# A minibinder at the surface of an immunity protein

The target was an Immunity protein 63 domain-containing protein from the TACK group.

Target sequence, possibly one domain of the protein: MNIIIKGLTGVEKISKLSKLNIRRRRALIEYLIREDFSRYGFKQVDLNISGDSERISISDDSPIIISFDISYASDYKEDAYTWCYVDFIINKPNIEIPDELKGTFTRYVDSKHKRIFWRHRMLTRIIDMDMAVEHIIKTRDKLLELLNEYDVEL

Starting binder sequence: MITVQEYADQRYKILKNNSDEEASKRLDKLMFDVYKELEANGKSYKEINAFKDAATEIVMEMFKKAKQ

In silico complex, binder last:
């Protein structure tokens, strides 16, 4: 899959990926975990939150979990198959965060376990995910620095 | 096309005028709409991420100044 994607133009990538079902998107993300994210010390983890069946989550044991929502951006059905949310979840439920960080982190309600998490959420097109690996890791690193700067208790 | 400052201003307004739960909902919708607009205007993933990062910093500065 990734070899085909890496050899394709942007237009060809979009055409190929627009037909990907959830199973093929999962396979793409799992490939990137094995080939790219693992080199930075990330491994797949079970987050055990609402929606986990449609997520792949990775951790290097820092306080921030990187979680890929591979289903689609459900609020926008016509674009659902082109976008993937990348969530940076603070791995401690029910915390308070400073007001200064509320533009960076938004609430995620885990109704399955009746708890809330704070997360930074970004979107990327599924076709760009292989090029986004380094930026995702740098974003996680910047978020860790931010949590330390504001003395967020984890 | 929306500017970084306009996006930051809209994010700040949502945060100031709503509960955390409602703000989170509205911020996610705003983000999706803005990303679609940037893509429709030919912006690359790098340009969209830089746009997002710049807006995030502006909003944090707005909160810092409000505390002074």
């Amino acid at each position: 899959m990734n070899i085909i994607i890496k050899g394709l133009t942007g237009v060809e990538k979009i055409s190929k990926l627009s037909k990907l079902n959830i199973r093929r998107r999962r396979a793409l993300i799992e490939y990137l975990i094995r080939e790219d994210f693992s080199r930075y010390g990330f491994k797949q983890v079970d987050l055990n939150i609402s929606g986990d069946s449609e997520r792949i989550s990775i951790s290097d044991d820092s306080p921030i979990i990187i979680s890929f929502d591979i289903s689609y951006a459900s609020d926008y059905k016509e674009d659902a198959y082109t976008w993937c949310y990348v969530d940076f979840i603070i791995n401690k439920p029910n915390i308070e965060i400073p007001d200064e960080l509320k533009g960076t982190f938004t609430r995620y309600v885990d109704s399955k376990h009746k708890r809330i998490f704070w997360r930074h959420r970004m979107l990327t097109r599924i076709i760009d995910m292989d090029m986004a690996v380094e930026h995702i890791i740098k974003t996680r690193d910047k978020l860790l620095e931010l949590l330390n700067e504001y003395d967020v208790e984890l | 096309m929306i500017t970084v400052q306009e996006y930051a201003d809209q994010r700040y307004k949502i945060l100031k005028n709503n509960s955390d739960e409602e703000a989170s909902k509205r911020l996610d919708k705003l983000m999706f709409d803005v990303y679609k607009e940037l893509e429709a205007n030919g912006k690359s993933y790098k340009e969209i991420n830089a746009f997002k990062d710049a807006a995030t910093e502006i909003v944090m500065e707005m909160f810092k100044k409000a505390k002074q």

All structures and outcomes described here are computed predictions, and none was measured in an experiment.

## Helix 2 and the target's strands

Round 1 made the edit D33F in binder helix 2, where the aspartate only grazed target Y76. I'd call it neutral for predicted binding relative to the parent, the best design so far. F33 found no lasting contact, suggesting that this position offered a ring little to rest against. The edit was not kept.

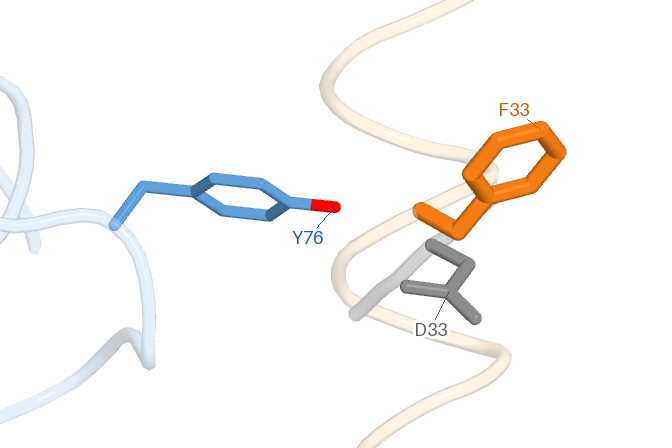
D33F near target Y76, with the old side chain in gray, the new one in orange and target residues in blue. Throughout, dashed lines are the polar contacts of just the one model drawn; the text counts only contacts that most of the models share.

Round 2 combined S24Q in helix 2 with M60P in helix 3. S24 had lain against target R107 and hydrogen-bonded to its backbone, while M60 had rested on target L146. The predicted change in binding was a decrease, and both edits were dropped. Q24 hydrogen-bonded to target T106, and P60 only skimmed target E100, T104 and Y150. Proline lacks the backbone hydrogen a helix needs, making it a plausible cause, though this round did not separate the edits.

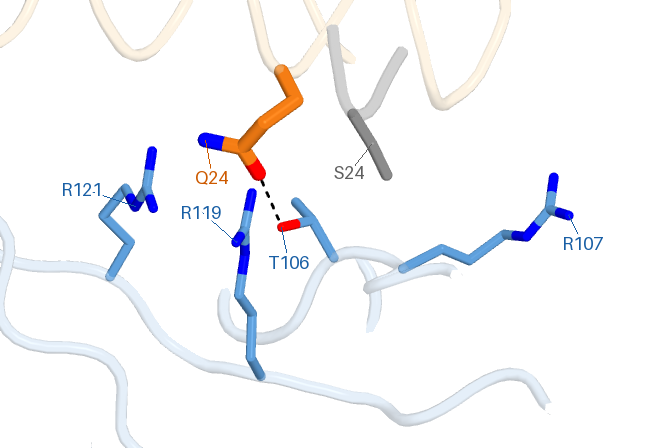
S24Q with target T106, R107, R119 and R121.

Round 3 tried D28S in helix 2, replacing an aspartate that formed salt bridges with target R119 and R121. The variant was expected to bind on par with the parent, which stayed. S28 hydrogen-bonded to R121, while its backbone bonded to target Y85. These neutral contacts may have compensated for the lost charge.

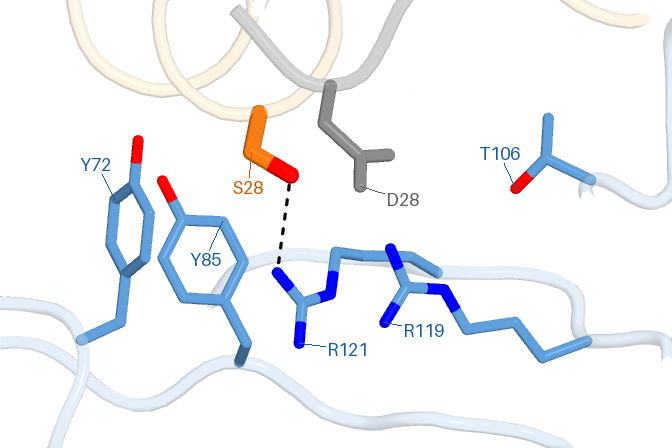
D28S among target Y85, R119 and R121.

Round 4 introduced Y35F in helix 2, where the tyrosine leaned on target W83 and L123. Variant and parent bound about equally in the model, so Y35 stayed. F35 met the same partners, implying that the hydroxyl added little on this hydrophobic patch.

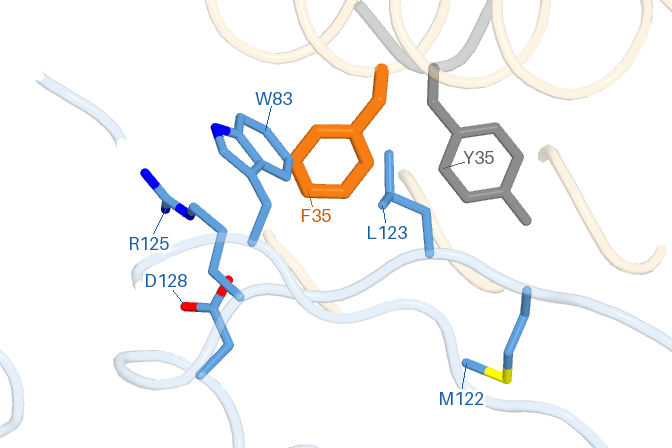
Y35F beside target W83 and L123.

Round 5 paired E21L and E39D in helix 2. E21 had touched target R107, while E39 had lain along target W83 and R125 and formed a salt bridge with the latter. I'd rate the pair neutral for predicted binding, and neither edit was kept. L21 only brushed target R107 and V109. The shorter D39 retained the salt bridge but lost the packing, so the contacts given up may have been worth little.

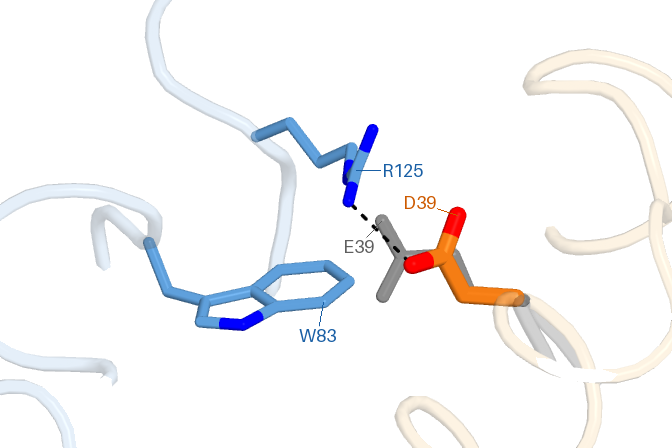
E39D with target W83 and R125.

Round 6 combined F32A with Y35F. Both original rings had contacted target W83 and L123, and F32 had also reached target Y76. The computed binding was essentially unchanged, and the parent stayed. A32 just grazed target Y85, and F35 kept L123 but lost W83. Since Y35F alone had been neutral, the ring at 32 appeared dispensable, a result its extensive contacts did not explain.

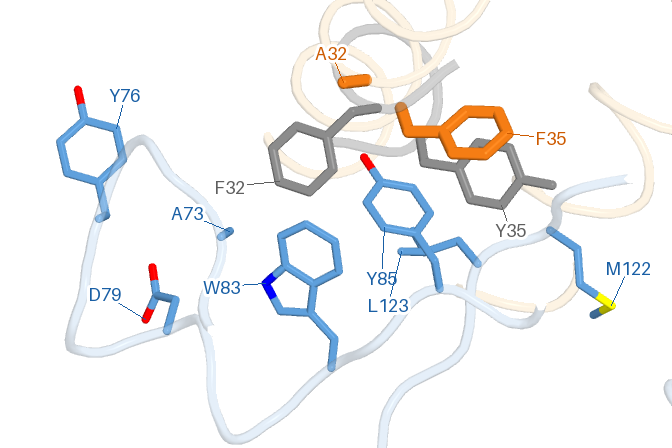
F32A and Y35F with target Y76, W83, Y85 and L123.

Round 7 made E39L, removing the glutamate that lay against target W83 and paired with target R125. The variant was predicted to bind more strongly and became the new parent. L39 rested on R125 without a salt bridge, and nearby binder K36 settled against W83. An exposed ion pair often earns little because both partners must shed water. Leucine probably suited the arginine's hydrocarbon stem and the neighboring tryptophan better than glutamate did.

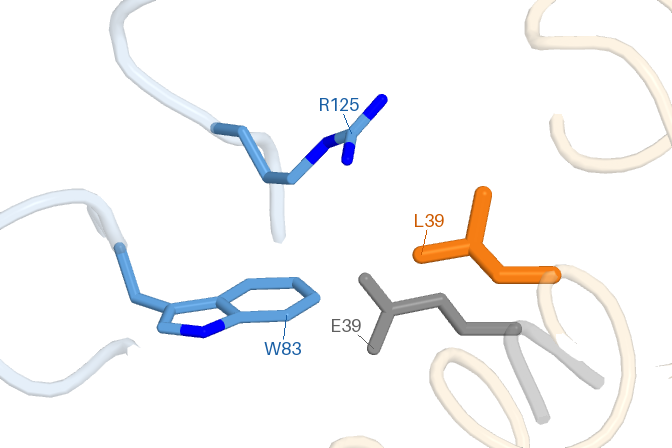
E39L beside target W83 and R125.

## The start of helix 2

Round 8 tested S24Q alone, on a parent whose S24 hydrogen-bonded to target R119. Set against that parent, the variant bound about the same in the model and was not kept. Q24 again bonded to target T106, apparently an even trade. This pointed to the proline as the likelier problem in round 2, although the parent had since changed.

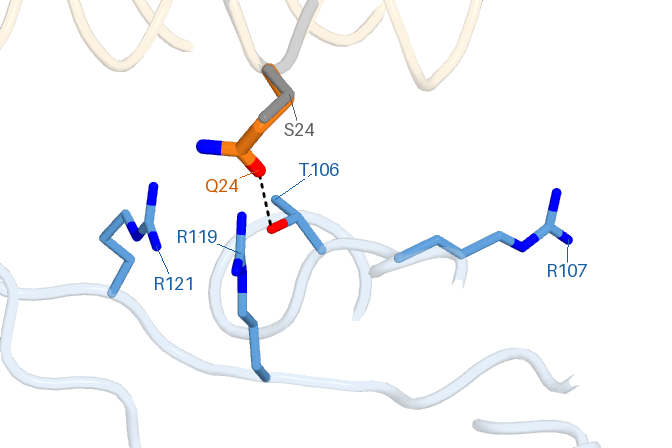
S24Q with target T106, R107, R119 and R121.

Round 9 tried D20E, lengthening a binder aspartate that lay against target R107 and formed a salt bridge with it. I'd judge the edit neutral for predicted binding, and D20 stayed. E20 preserved both interactions, probably because the flexible arginine could accommodate either length.

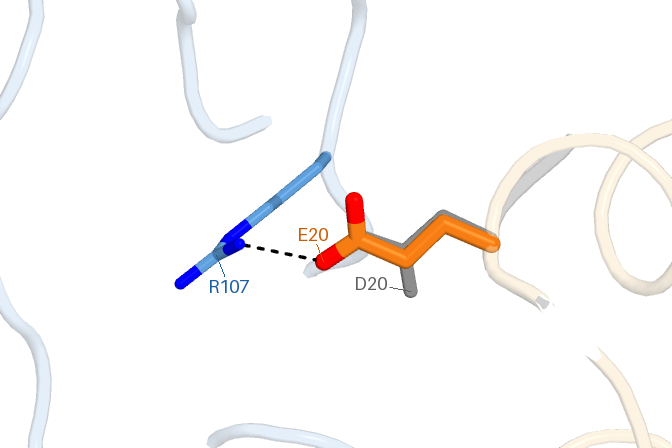
D20E beside target R107.

## Helix 3 and the neighboring face of helix 2

Round 10 combined D53N and T56N in helix 3. D53 had made only glancing contact with target H135 and K142, and T56 with target T104 and H120. Predicted binding decreased, and the pair was discarded. N53 still grazed H135, and N56 brushed target G103 and H120, while binder V59 and F63 lost contact with target G103 and K102, respectively. Removing a negative charge near K142 or adding helix-unfriendly asparagines may have unsettled helix 3, but neither edit could be singled out.

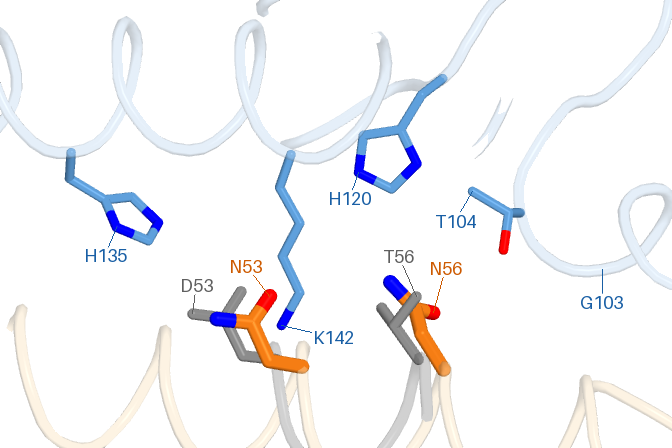
D53N and T56N with target G103, T104, H120, H135 and K142.

Round 11 introduced M60Q where the methionine now rested on target L146 and Y150. The variant was expected to match the parent in binding, and M60 stayed. Q60 kept L146 but lost Y150. Glutamine has a similar length and fits a helix well, which may explain why it was tolerated.

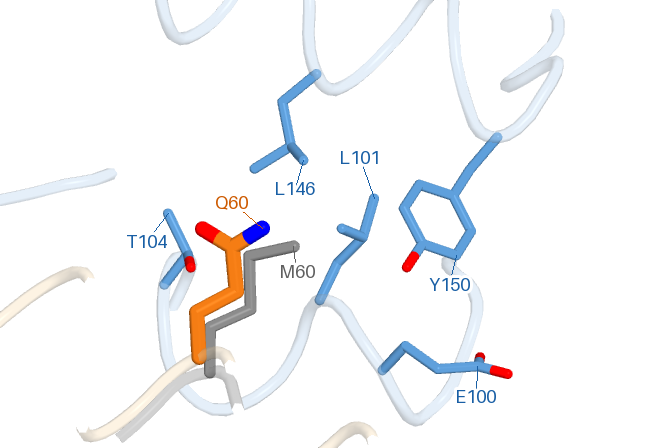
M60Q near target L146 and Y150.

Round 12 paired E37D with L39E in helix 2. E37 had no persistent partner on the target, and L39 lay against target R125. The variant bound more weakly than the parent in the model, and both edits were dropped. D37 remained out of contact, while E39 recovered its salt bridge with R125 and its contact with target W83. A cost from E37D could not be excluded, but the result agreed with round 7 in favoring leucine over glutamate.

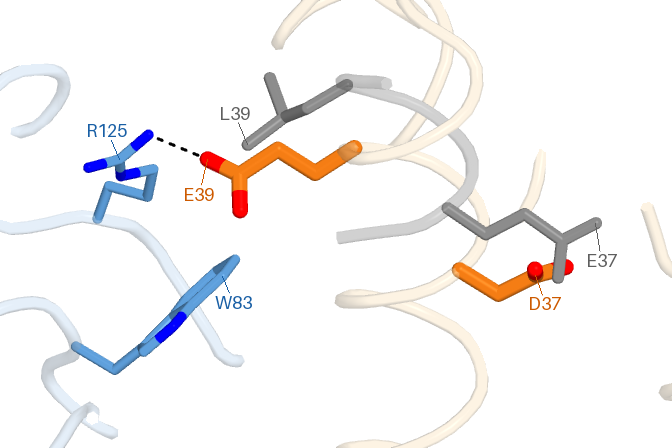
L39E and E37D, with target W83 and R125.

Round 13 combined L15W in helix 1 with Y35N in helix 2. L15 had only skimmed target K102, G103 and T106, whereas Y35 lay on target W83 and L123. I'd call the pair a heavy loser for predicted binding, and it was discarded. W15 leaned on K102, and binder D20 switched its salt bridge from target R107 to K102. N35 still reached W83 and L123, but a small polar amide probably covered them poorly compared with tyrosine or phenylalanine. The bulky tryptophan may also have contributed to the loss.

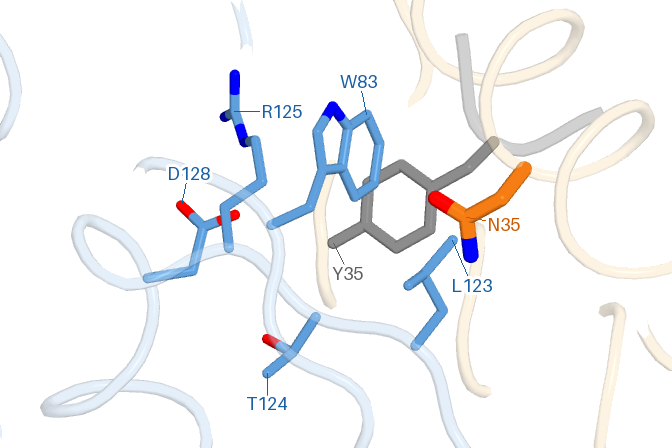
Y35N with target W83, L123 and R125.

Round 14 made D53Y, replacing the binder aspartate that lightly touched target H135 and K142. The predicted change in binding was a large decrease, so D53 stayed. Y53 lay against H135 and hydrogen-bonded to target T139, while binder F63 lost contact with target E100. The added contacts did not explain the outcome. Both substitutions tried at 53 had removed the negative charge near K142, so that charge may have mattered more than its slight contacts suggested.

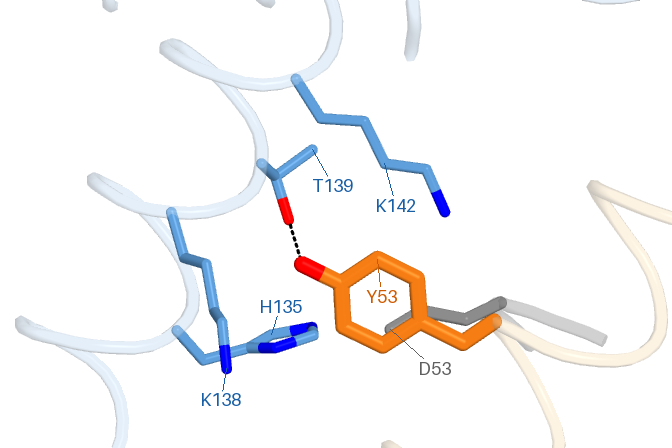
D53Y with target H135, K138, T139 and K142.

Round 15 paired D28M in helix 2 with N49Y in helix 3. D28 had touched target Y85 and formed a salt bridge with target R121, and N49 had rested on target H135. The variant was expected to bind as well as the parent, and it was not kept. M28 retained Y85 without the salt bridge. Y49 spread across target M122, T124, A132 and H135 and hydrogen-bonded to T124, but binder M31 and K52 lost M122, and binder Y45 lost A132. The new ring may simply have taken over surface that its neighbors had covered.

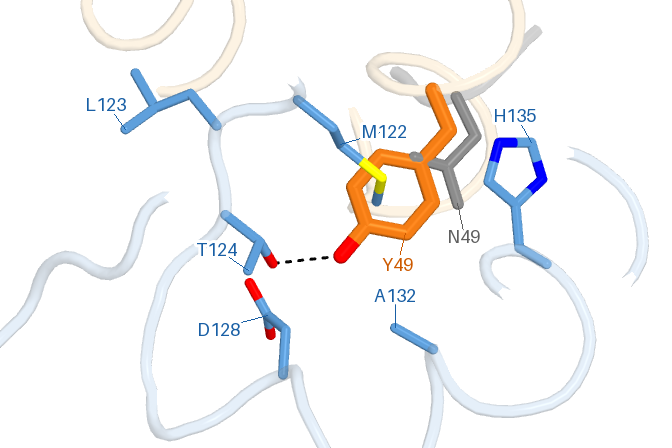
N49Y among target M122, T124, A132 and H135.

Round 16 tried T56I, where the binder threonine only brushed target T104 and H120. Variant and parent came out about equal in computed binding, and T56 stayed. I56 made firmer contact with H120, but perhaps buried too little extra surface to matter.

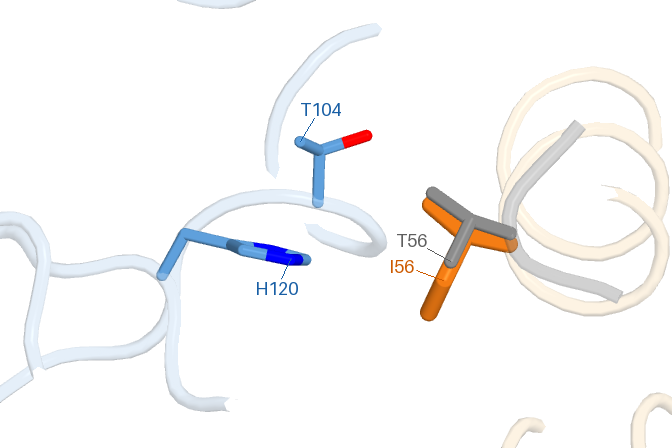
T56I with target T104 and H120.

Round 17 combined N49S and M60F in helix 3. N49 had touched target H135, and M60 had lain on target L146 and Y150. I'd call the pair a winner for predicted binding, and both edits were kept. F60 retained L146 and Y150 and also reached target E100. S49 stayed against H135, which gained a hydrogen bond from binder Y45 and closer contact with binder D53. The ring may have filled its site better, and the smaller serine may have let its neighbors approach H135, but neither edit was tested alone.

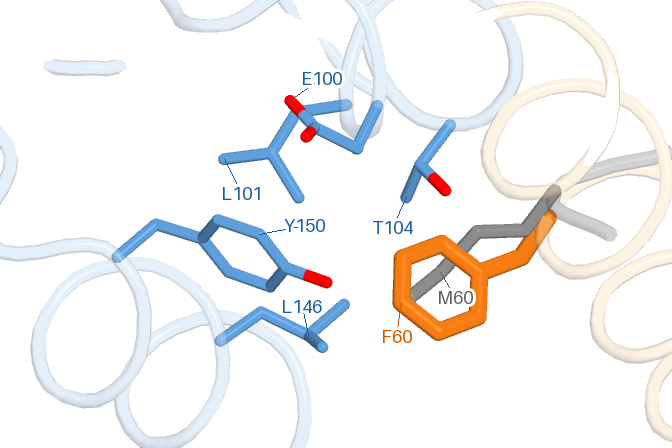
M60F with target E100, L146 and Y150.

## The whole interface

The best design carried E39L, N49S and M60F. It was predicted to bind better than the starting design, with a confidently modelled interface.

Final binder sequence: MITVQEYADQRYKILKNNSDEEASKRLDKLMFDVYKELLANGKSYKEISAFKDAATEIVFEMFKKAKQ

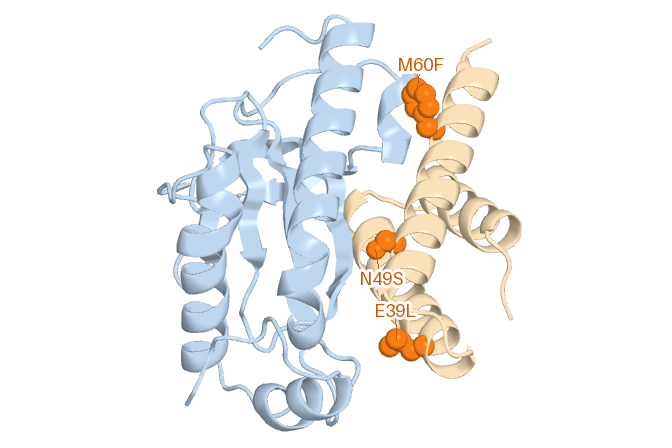
The final complex, with the target in pale blue, the binder in pale orange and side chains that differ from the start as orange spheres.

On binder helix 2, the predictions favored hydrophobic cover for target W83, L123 and R125. Leucine at 39 outperformed glutamate, and either tyrosine or phenylalanine served at 35. M31 and F32 extended this surface, although the ring at 32 could be spared. D20, S24 and D28 met target R107, R119 and R121, but tolerated substitution: glutamate served at 20, glutamine at 24 and serine at 28.

On binder helix 3, the predictions favored phenylalanine at 60 against target L146 and Y150 together with serine at 49 beside target H135, and they favored retaining aspartate at 53. Y45, against target M131 and A132, and F63, against target E100 and K102, also carried the modelled interface, though neither was varied.

The predictions argued most clearly against tyrosine at 53 and the pairing of tryptophan at 15 with asparagine at 35. They also disfavored paired asparagines at 53 and 56 and, probably, proline at 60. Extra contacts and salt bridges did not by themselves improve predicted binding.